# Reading a minibinder interface on the UPF0358 protein LMOf2365_1087

A lone cysteine sits in a loop between two helices of the UPF0358 protein LMOf2365_1087 from Listeria monocytogenes serotype 4b. That loop and its flanking helices form the target site for a 93-residue minibinder. None of these binders has been made or assayed, so structures and outcomes alike are computed predictions.

Target sequence: MANKKIDHREEAVELLKQDAKRILQLIKVQMDNLTLPQCPAYEEVLDTQMYGLSREINFATRLGLIEPEEGKKLMSTLEKELSTLHELSMSKK

Starting binder: SRRKMRRLLRKAVRYARPLLDKLRPQIPAALVARIRRALGLDGDDEVDIDVLDVDDVAELIAELKENYDSKEAKQFVQGLEFIKFIMEELEAQ

Folding the sequences together gives this model.
């Protein structure tokens, strides 16, 4: 009972962190080359990924696999980086 | 969805074409030909995303980063990194 619950919680956190890390890497690659033209599909892919992660976090939170603050921190980090990318992209045009 | 991600992948690869055109004068013709084959860009305006292989794209990224440091090379590598990201998402589905 306890081992199964512990395994699922650790696995859920790891999977969510991996997904967040992949999105963060995509954001950072773009931030490193702000003067380069963006692919038209870039923003749609990012929005899709951010929404998907938010739904995964919501699911894991509702199951008690993560604390709400853990999910909030993951999303907040990514949303902050995305907002920074957006602001820098607009100012560099 | 897989259908949406394939559409976005096709858009990303098609966008890479003008980026490759800007890079073409800086790299050997054999490398240009290899890139065009790897990205399914040998046809007219049609993009054949079914030829794409994550390992091939990763190899191109590594080779370009190792041997070229121009703005055009960085821009093309950024496009390849985005293509690779989408391909990995499709494999995960």
């Amino acid at each position: 009972m306890a081992n199964k619950k512990i395994d699922h919680r650790e696995e859920a956190v790891e999977l969510l962190k991996q997904d967040a890390k992949r999105i963060l890497q995509l954001i950072k690659v773009q931030m490193d080359n702000l003067t380069l033209p963006q692919c038209p599909a870039y923003e749609e892919v990012l929005d899709t990924q951010m929404y998907g992660l938010s739904r995964e976090i919501n699911f894991a939170t509702r199951l008690g696999l993560i604390e709400p603050e853990e999910g909030k921190k993951l999303m907040s980090t990514l949303e902050k980086e995305l907002s920074t990318l957006h602001e820098l992209s607009m100012s560099k045009k | 969805s897989r259908r949406k991600m394939r559409r976005l992948l096709r858009k990303a690869v098609r966008y890479a074409r003008p980026l490759l055109d800007k890079l073409r004068p800086q790299i050997p013709a054999a490398l240009v030909a290899r890139i065009r084959r790897a990205l399914g860009l040998d046809g007219d305006d049609e993009v054949d995303i079914d030829v794409l292989d994550v390992d091939d794209v990763a190899e191109l990224i590594a080779e370009l980063k190792e041997n070229y440091d121009s703005k055009e090379a960085k821009q093309f590598v950024q496009g390849l990194e985005f293509i690779k990201f989408i391909m990995e998402e499709l494999e995960a589905q």

The binder meets the target with its helices 1 and 4. Each trial makes one or more replacements in the reference, the best design so far, and is judged against it.

## Trial 1: F82I

Q: Binder Phe82, on helix 4, rests against target Cys39, Ala41, Tyr42 and Val45. What happens when isoleucine takes its place?

A: The replacement is predicted to be strongly advantageous and enters the reference. Ile82 touches target Val29, Cys39 and Tyr42, while binder Lys11 gains target Pro40. An aliphatic chain probably fits this hydrophobic patch more comfortably than a broad, rigid ring.

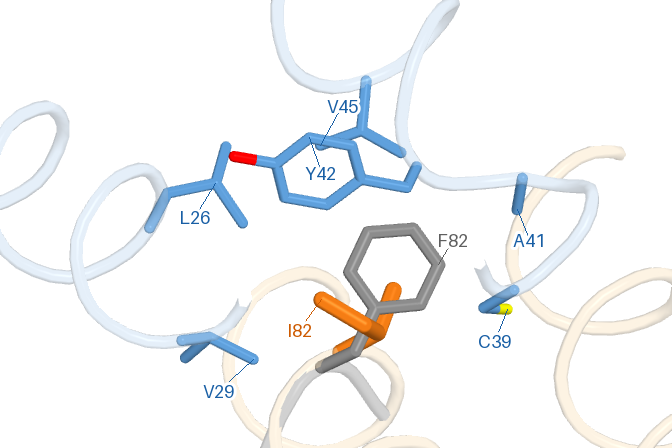
F82I, with the old side chain in gray, the new one in orange, and target residues including Val29, Cys39 and Tyr42 in blue. In every panel, a dashed line is a polar contact in that particular model; the description keeps to bonds found in a majority of the models.

## Trial 2: E88Q

Q: Binder Glu88, on helix 4, forms a salt bridge with target Arg22. How does neutral glutamine compare?

A: It is predicted to be tolerated, with essentially no change, and the reference keeps Glu88. Gln88 hydrogen-bonds to the same arginine, which suggests that a polar partner suffices here even without a charge.

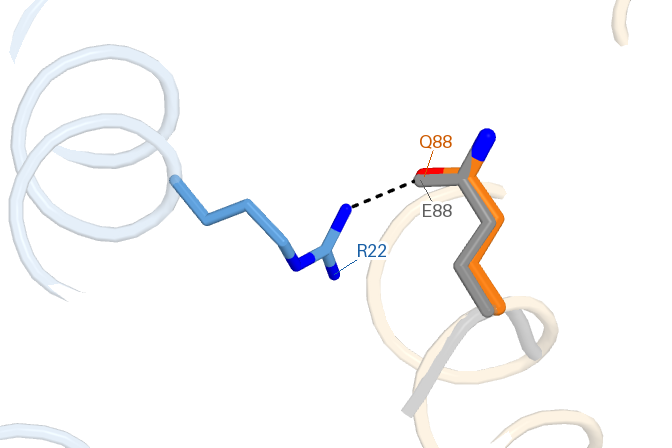
E88Q beside target Arg22.

## Trial 3: Q78F

Q: Binder Gln78, on helix 4, hydrogen-bonds to target Gln30. What comes of exchanging its amide for a phenylalanine ring?

A: The exchange is predicted to be advantageous and is carried forward. Phe78 lies against target Val29, Gln30, Asn33 and Leu36, where a helix gives way to the loop. Covering this surface likely repays the lost hydrogen bond, for which water would compete anyway.

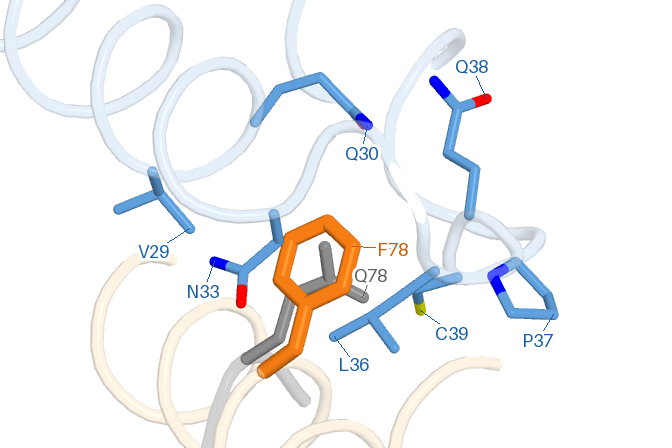
Q78F with target Val29, Gln30, Asn33 and Leu36.

## Trial 4: E81K/I82L/E89D

Q: On binder helix 4, Glu81 grazes target Val29 and Asn33, and Ile82 touches target Cys39 and Tyr42. Binder Glu89 has a salt bridge to target Arg22 and a hydrogen bond to target Gln49. How do lysine, leucine and aspartate fare in their respective places?

A: Together they are predicted to be strongly damaging. Lys81 meets target Val29, Leu82 touches target Ala41 and Tyr42, and Asp89 keeps the hydrogen bond but loses the salt bridge. Charge reversal, altered packing or the shorter acid could each contribute, and this trial cannot separate them.

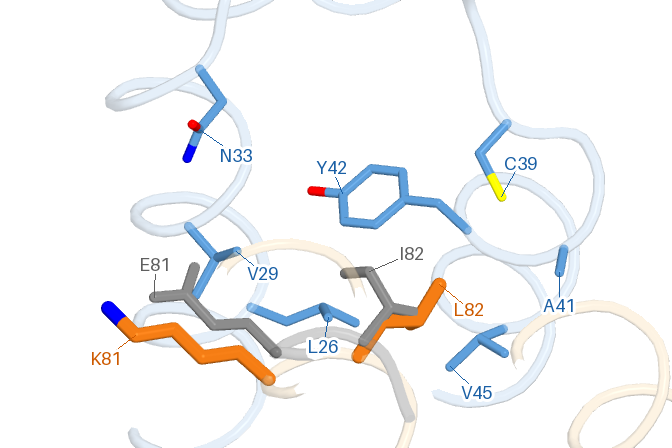
I82L and E81K near target Val29, Cys39, Ala41 and Tyr42.

## Trial 5: A30S/L41K/F78M

Q: Binder Ala30, on helix 2, and Leu41, in a loop, make no lasting target contact, whereas Phe78 covers target Val29, Gln30, Asn33 and Leu36. What if they become serine, lysine and methionine?

A: This set is predicted to be severely damaging. Met78 misses target Leu36, and binder Ile82 loses target Cys39. The two polar replacements might also unsettle the binder's fold, but no single change can take the blame.

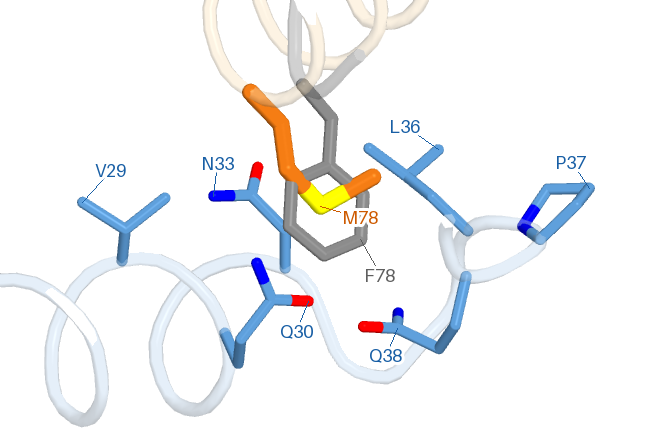
F78M near target Val29, Gln30, Asn33 and Leu36.

## Trial 6: I82V

Q: Binder Ile82 sits against target Cys39 and Tyr42. What does valine, one carbon smaller, do here?

A: Valine is predicted to be strongly damaging. It retains only target Tyr42, and binder Phe78 slips off target Leu36. Taken with the first trial, this suggests a preferred size, with phenylalanine too bulky and valine too short.

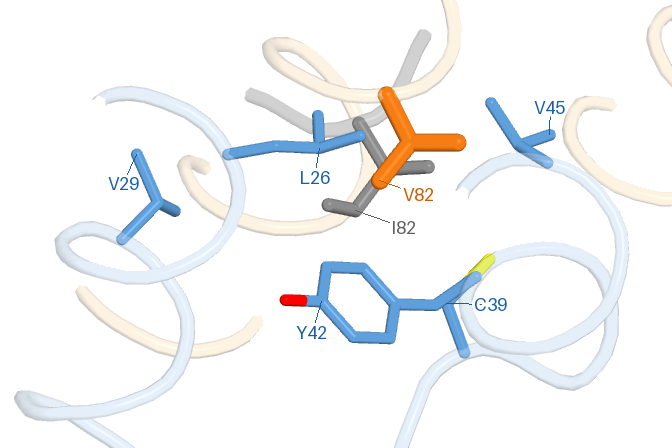
I82V facing target Cys39 and Tyr42.

## Trial 7: K4Y

Q: Binder Lys4, on helix 1, lies along target Glu44 and Thr48 and hydrogen-bonds to the threonine. How does tyrosine perform?

A: The prediction is a strongly damaging change. Tyr4 hydrogen-bonds to target Glu44 and touches Thr48, but binder Arg7 loses its salt bridge to that glutamate as binder Lys11 gains one. Putting a neutral ring in place of a flexible cation may disturb this charged network.

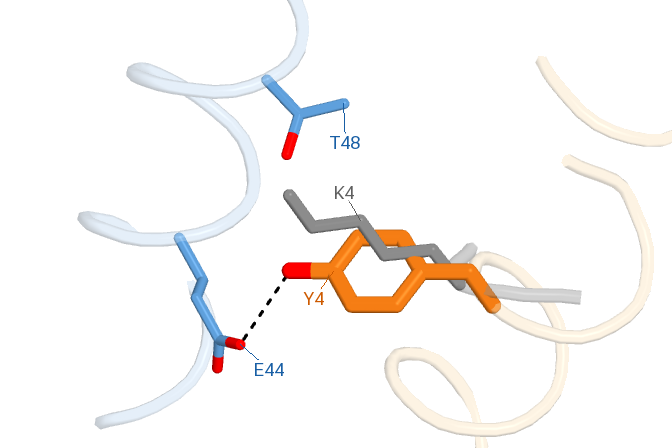
K4Y beside target Glu44 and Thr48.

## Trial 8: F78V

Q: Binder Phe78 spans target Val29, Gln30, Asn33 and Leu36. What follows if valine, also hydrophobic, replaces it?

A: The replacement is predicted to be severely damaging. Val78 reaches only target Asn33. Hydrophobicity without reach appears insufficient, and valine is also a relatively poor helix former.

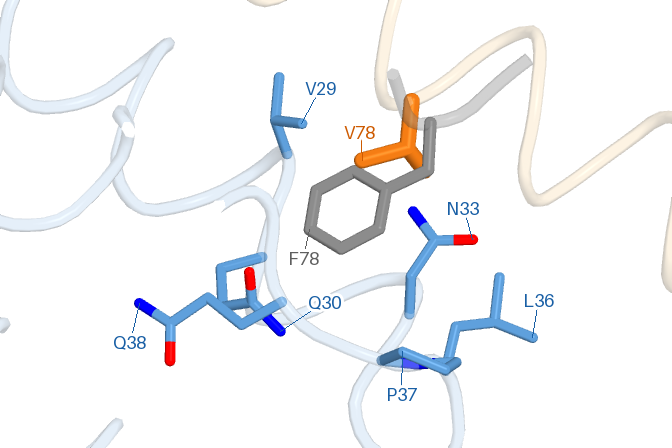
F78V with target Val29, Gln30, Asn33 and Leu36.

## Trial 9: K11R

Q: Binder Lys11, on helix 1, leans on target Pro40 and Ala41. Arginine keeps the charge, so what is its effect?

A: Arginine is predicted to be damaging. It stays on target Pro40 and forms a salt bridge with target Glu44, but leaves Ala41. Lysine's slimmer chain may suit this nonpolar spot better, and an added salt bridge is no guarantee of a gain.

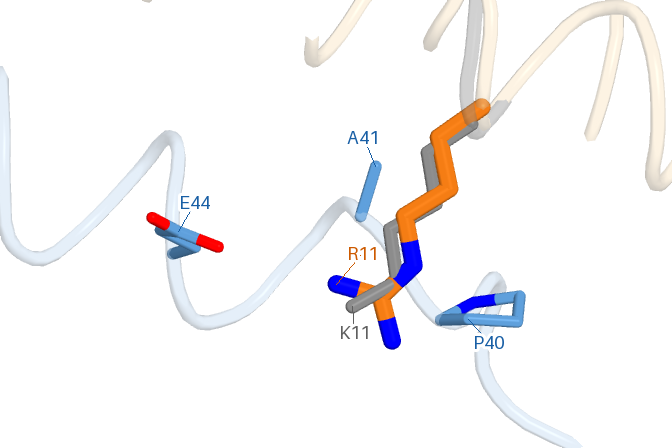
K11R near target Pro40, Ala41 and Glu44.

## Trial 10: F78M

Q: With binder Phe78 touching target Val29, Gln30, Asn33 and Leu36, what does methionine do as the only replacement?

A: On its own it is predicted to be damaging. Met78 holds target Asn33 and Leu36 but gives up the others, probably because a flexible chain covers less than a ring. The penalty is milder than in trial 5, suggesting that A30S, L41K or both add harm there.

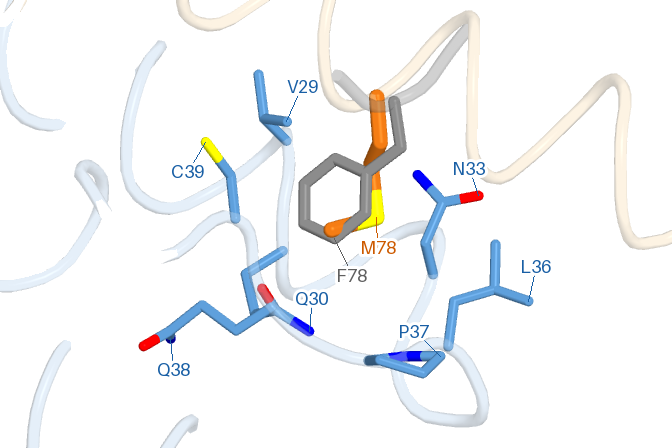
F78M alongside target Val29, Gln30, Asn33 and Leu36.

## Trial 11: D69S

Q: Binder Asp69 lies in a loop and has no persistent contact with the target. What happens with serine?

A: The change is predicted to be damaging. Ser69 makes no lasting contact either, yet binder Lys4 and Arg7 lose interactions with target Glu44. The loop may help position the helices, though the contacts do not reveal how.

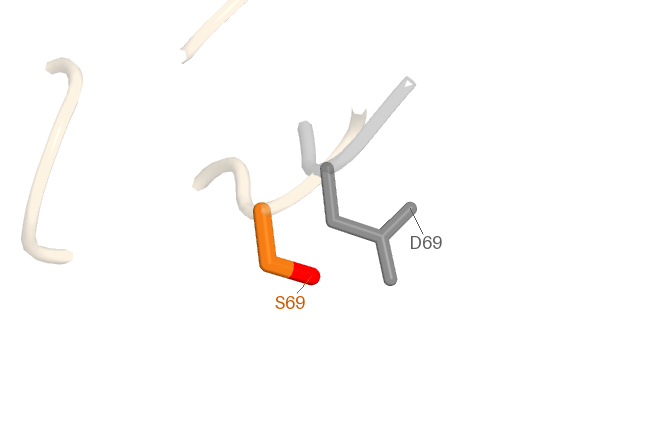
D69S, with no target residue near enough to draw.

## Trial 12: I82L/E89D/A92Q

Q: On binder helix 4, Ile82 touches target Cys39 and Tyr42, Glu89 engages target Arg22 and Gln49, and Ala92 has no regular target partner. What do leucine, aspartate and glutamine bring?

A: The combination is predicted to be advantageous, and all three join the reference. Leu82 nestles among target Leu26, Cys39, Ala41, Tyr42 and Val45. Asp89 keeps only the hydrogen bond to target Gln49, and Gln92 brushes target Asp19 and Arg22.

Fuller hydrophobic packing is a plausible reason, but no replacement is isolated. Trial 4 shares I82L/E89D, so the contrast points to E81K there, A92Q here, or both.

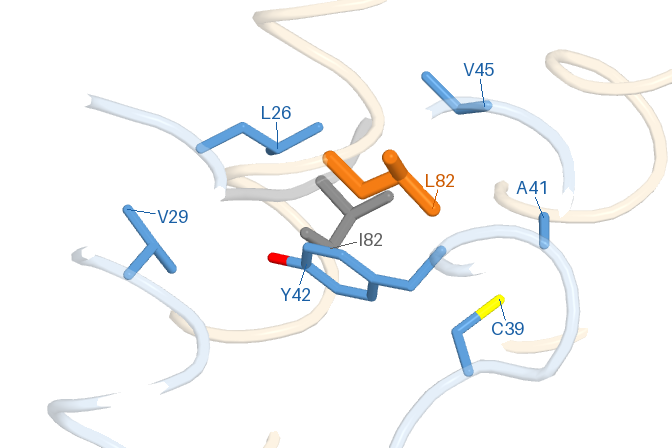
I82L among target Leu26, Cys39, Ala41, Tyr42 and Val45.

## Trial 13: F78Q

Q: Binder Phe78 now reaches target Gln38 and Tyr42 as well as Val29, Gln30, Asn33 and Leu36. How does the original glutamine fare in this setting?

A: Restoring it is predicted to be strongly damaging. Gln78 hydrogen-bonds to target Gln30 and Gln38 but rests only on Asn33, and binder Phe85 and Glu88 lose their polar links to target Arg22. Broad coverage again seems worth more here than side-chain hydrogen bonds.

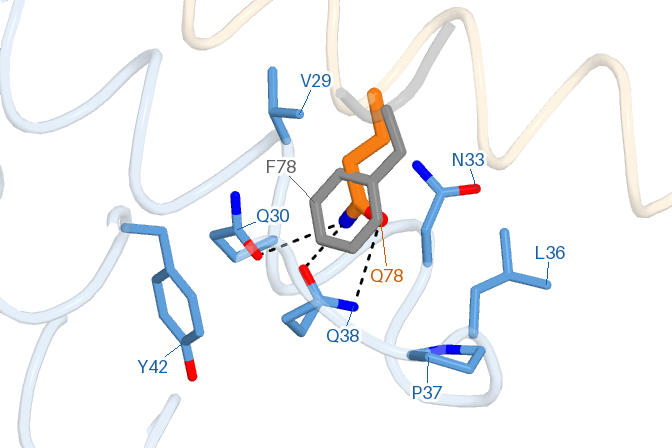
F78Q with target Gln30, Asn33, Gln38 and Tyr42.

## Trial 14: E81K

Q: Binder Glu81 lies against target Val29. What results from reversing its charge with lysine?

A: The reversal is predicted to be severely damaging. Lys81 still touches target Val29, so its own contacts do not explain the result. Binder Tyr15 loses packing against target Gln38 and Pro40, which hints at a wider shift. E81K thus becomes a likely contributor to the outcome of trial 4.

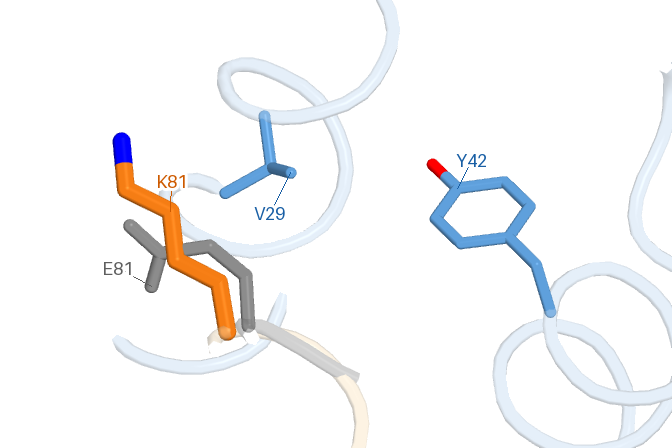
E81K near target Val29 and Tyr42.

## Trial 15: Y15V

Q: Binder Tyr15, on helix 1, lies across target Gln38, Cys39 and Pro40. How does valine compare?

A: Valine is predicted to be damaging. It makes no sustained target contact, and binder Leu82 loses target Cys39. The long aromatic side chain probably spans a gap to the target loop that valine cannot cross.

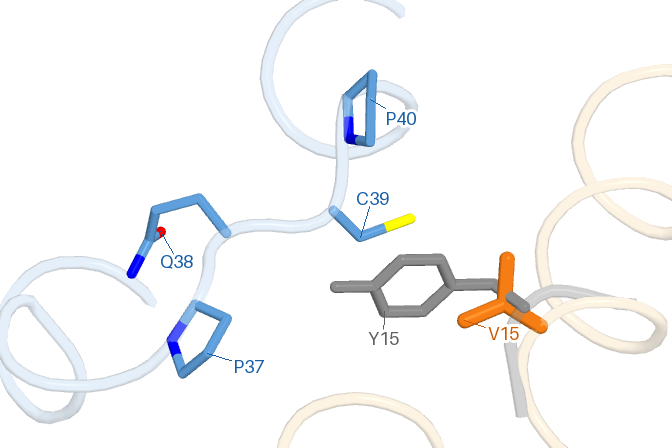
Y15V opposite target Pro37, Gln38, Cys39 and Pro40.

## Trial 16: K4R/F78A/L82V

Q: Binder Lys4 hydrogen-bonds to target Thr48, Phe78 covers the surface around target Asn33, and Leu82 fills the patch around target Cys39. What if they become arginine, alanine and valine?

A: The trio is predicted to be damaging. Arg4 only skims target Glu44 and Thr48, Ala78 scarcely reaches target Val29 and Asn33, and Val82 keeps just target Cys39. Lost packing is a likely cause, though the individual shares are unknown. The contacts do not explain why the penalty is milder than for the single replacements in trials 6 and 8.

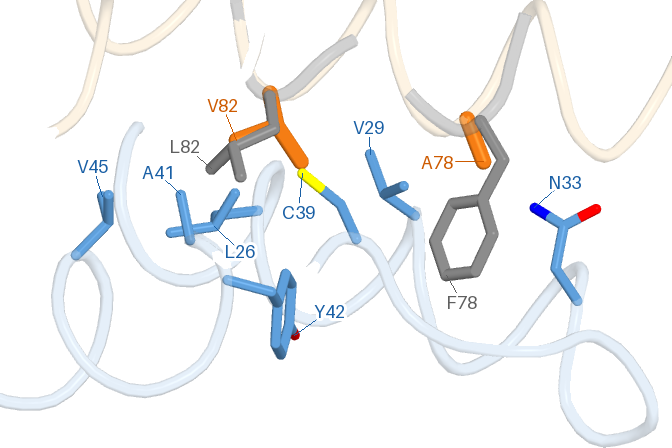
F78A and L82V with target Val29, Asn33, Cys39 and Tyr42.

## What this target wants from a binder

The best design overall comes from trial 12. It carries Q78F/F82L/E89D/A92Q relative to the start, a combination predicted to be strongly advantageous.

Final binder: SRRKMRRLLRKAVRYARPLLDKLRPQIPAALVARIRRALGLDGDDEVDIDVLDVDDVAELIAELKENYDSKEAKQFVFGLELIKFIMEDLEQQ

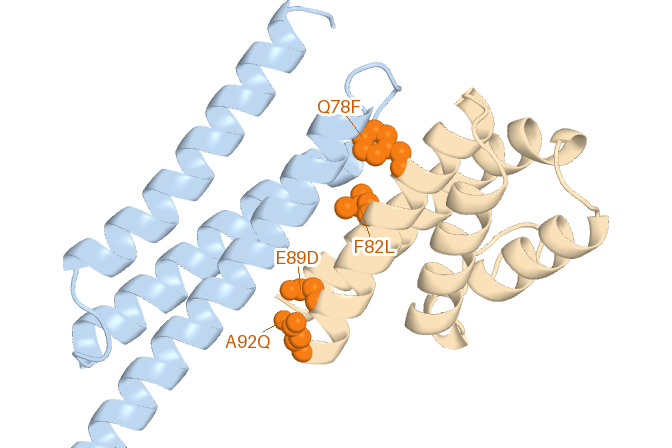
The final complex, with the target in pale blue, the binder in pale orange and the side chains that differ from the start as orange spheres.

The predictions favor a hydrophobic center on binder helix 4. At position 78, an aromatic ring covering the target from Val29 into the loop does better than glutamine, methionine or valine. Position 82 suits a medium aliphatic chain against target Cys39 and Tyr42, either isoleucine or, alongside Asp89 and Gln92, leucine. Binder Phe85 and Ile86, never varied, extend this face over target Val45. At the polar edge, binder position 88 accepts glutamate or glutamine opposite target Arg22.

On binder helix 1, the predictions favor Tyr15 against the target loop and lysines at positions 4 and 11, near target Thr48 and Glu44, with binder Arg7 also pairing with that glutamate. They argue against shrinking binder positions 15, 78 or 82 to valine, and against tyrosine at 4, arginine at 11 or lysine at 81. They also favor keeping binder Asp69 over serine, even though it makes no lasting contact with the target.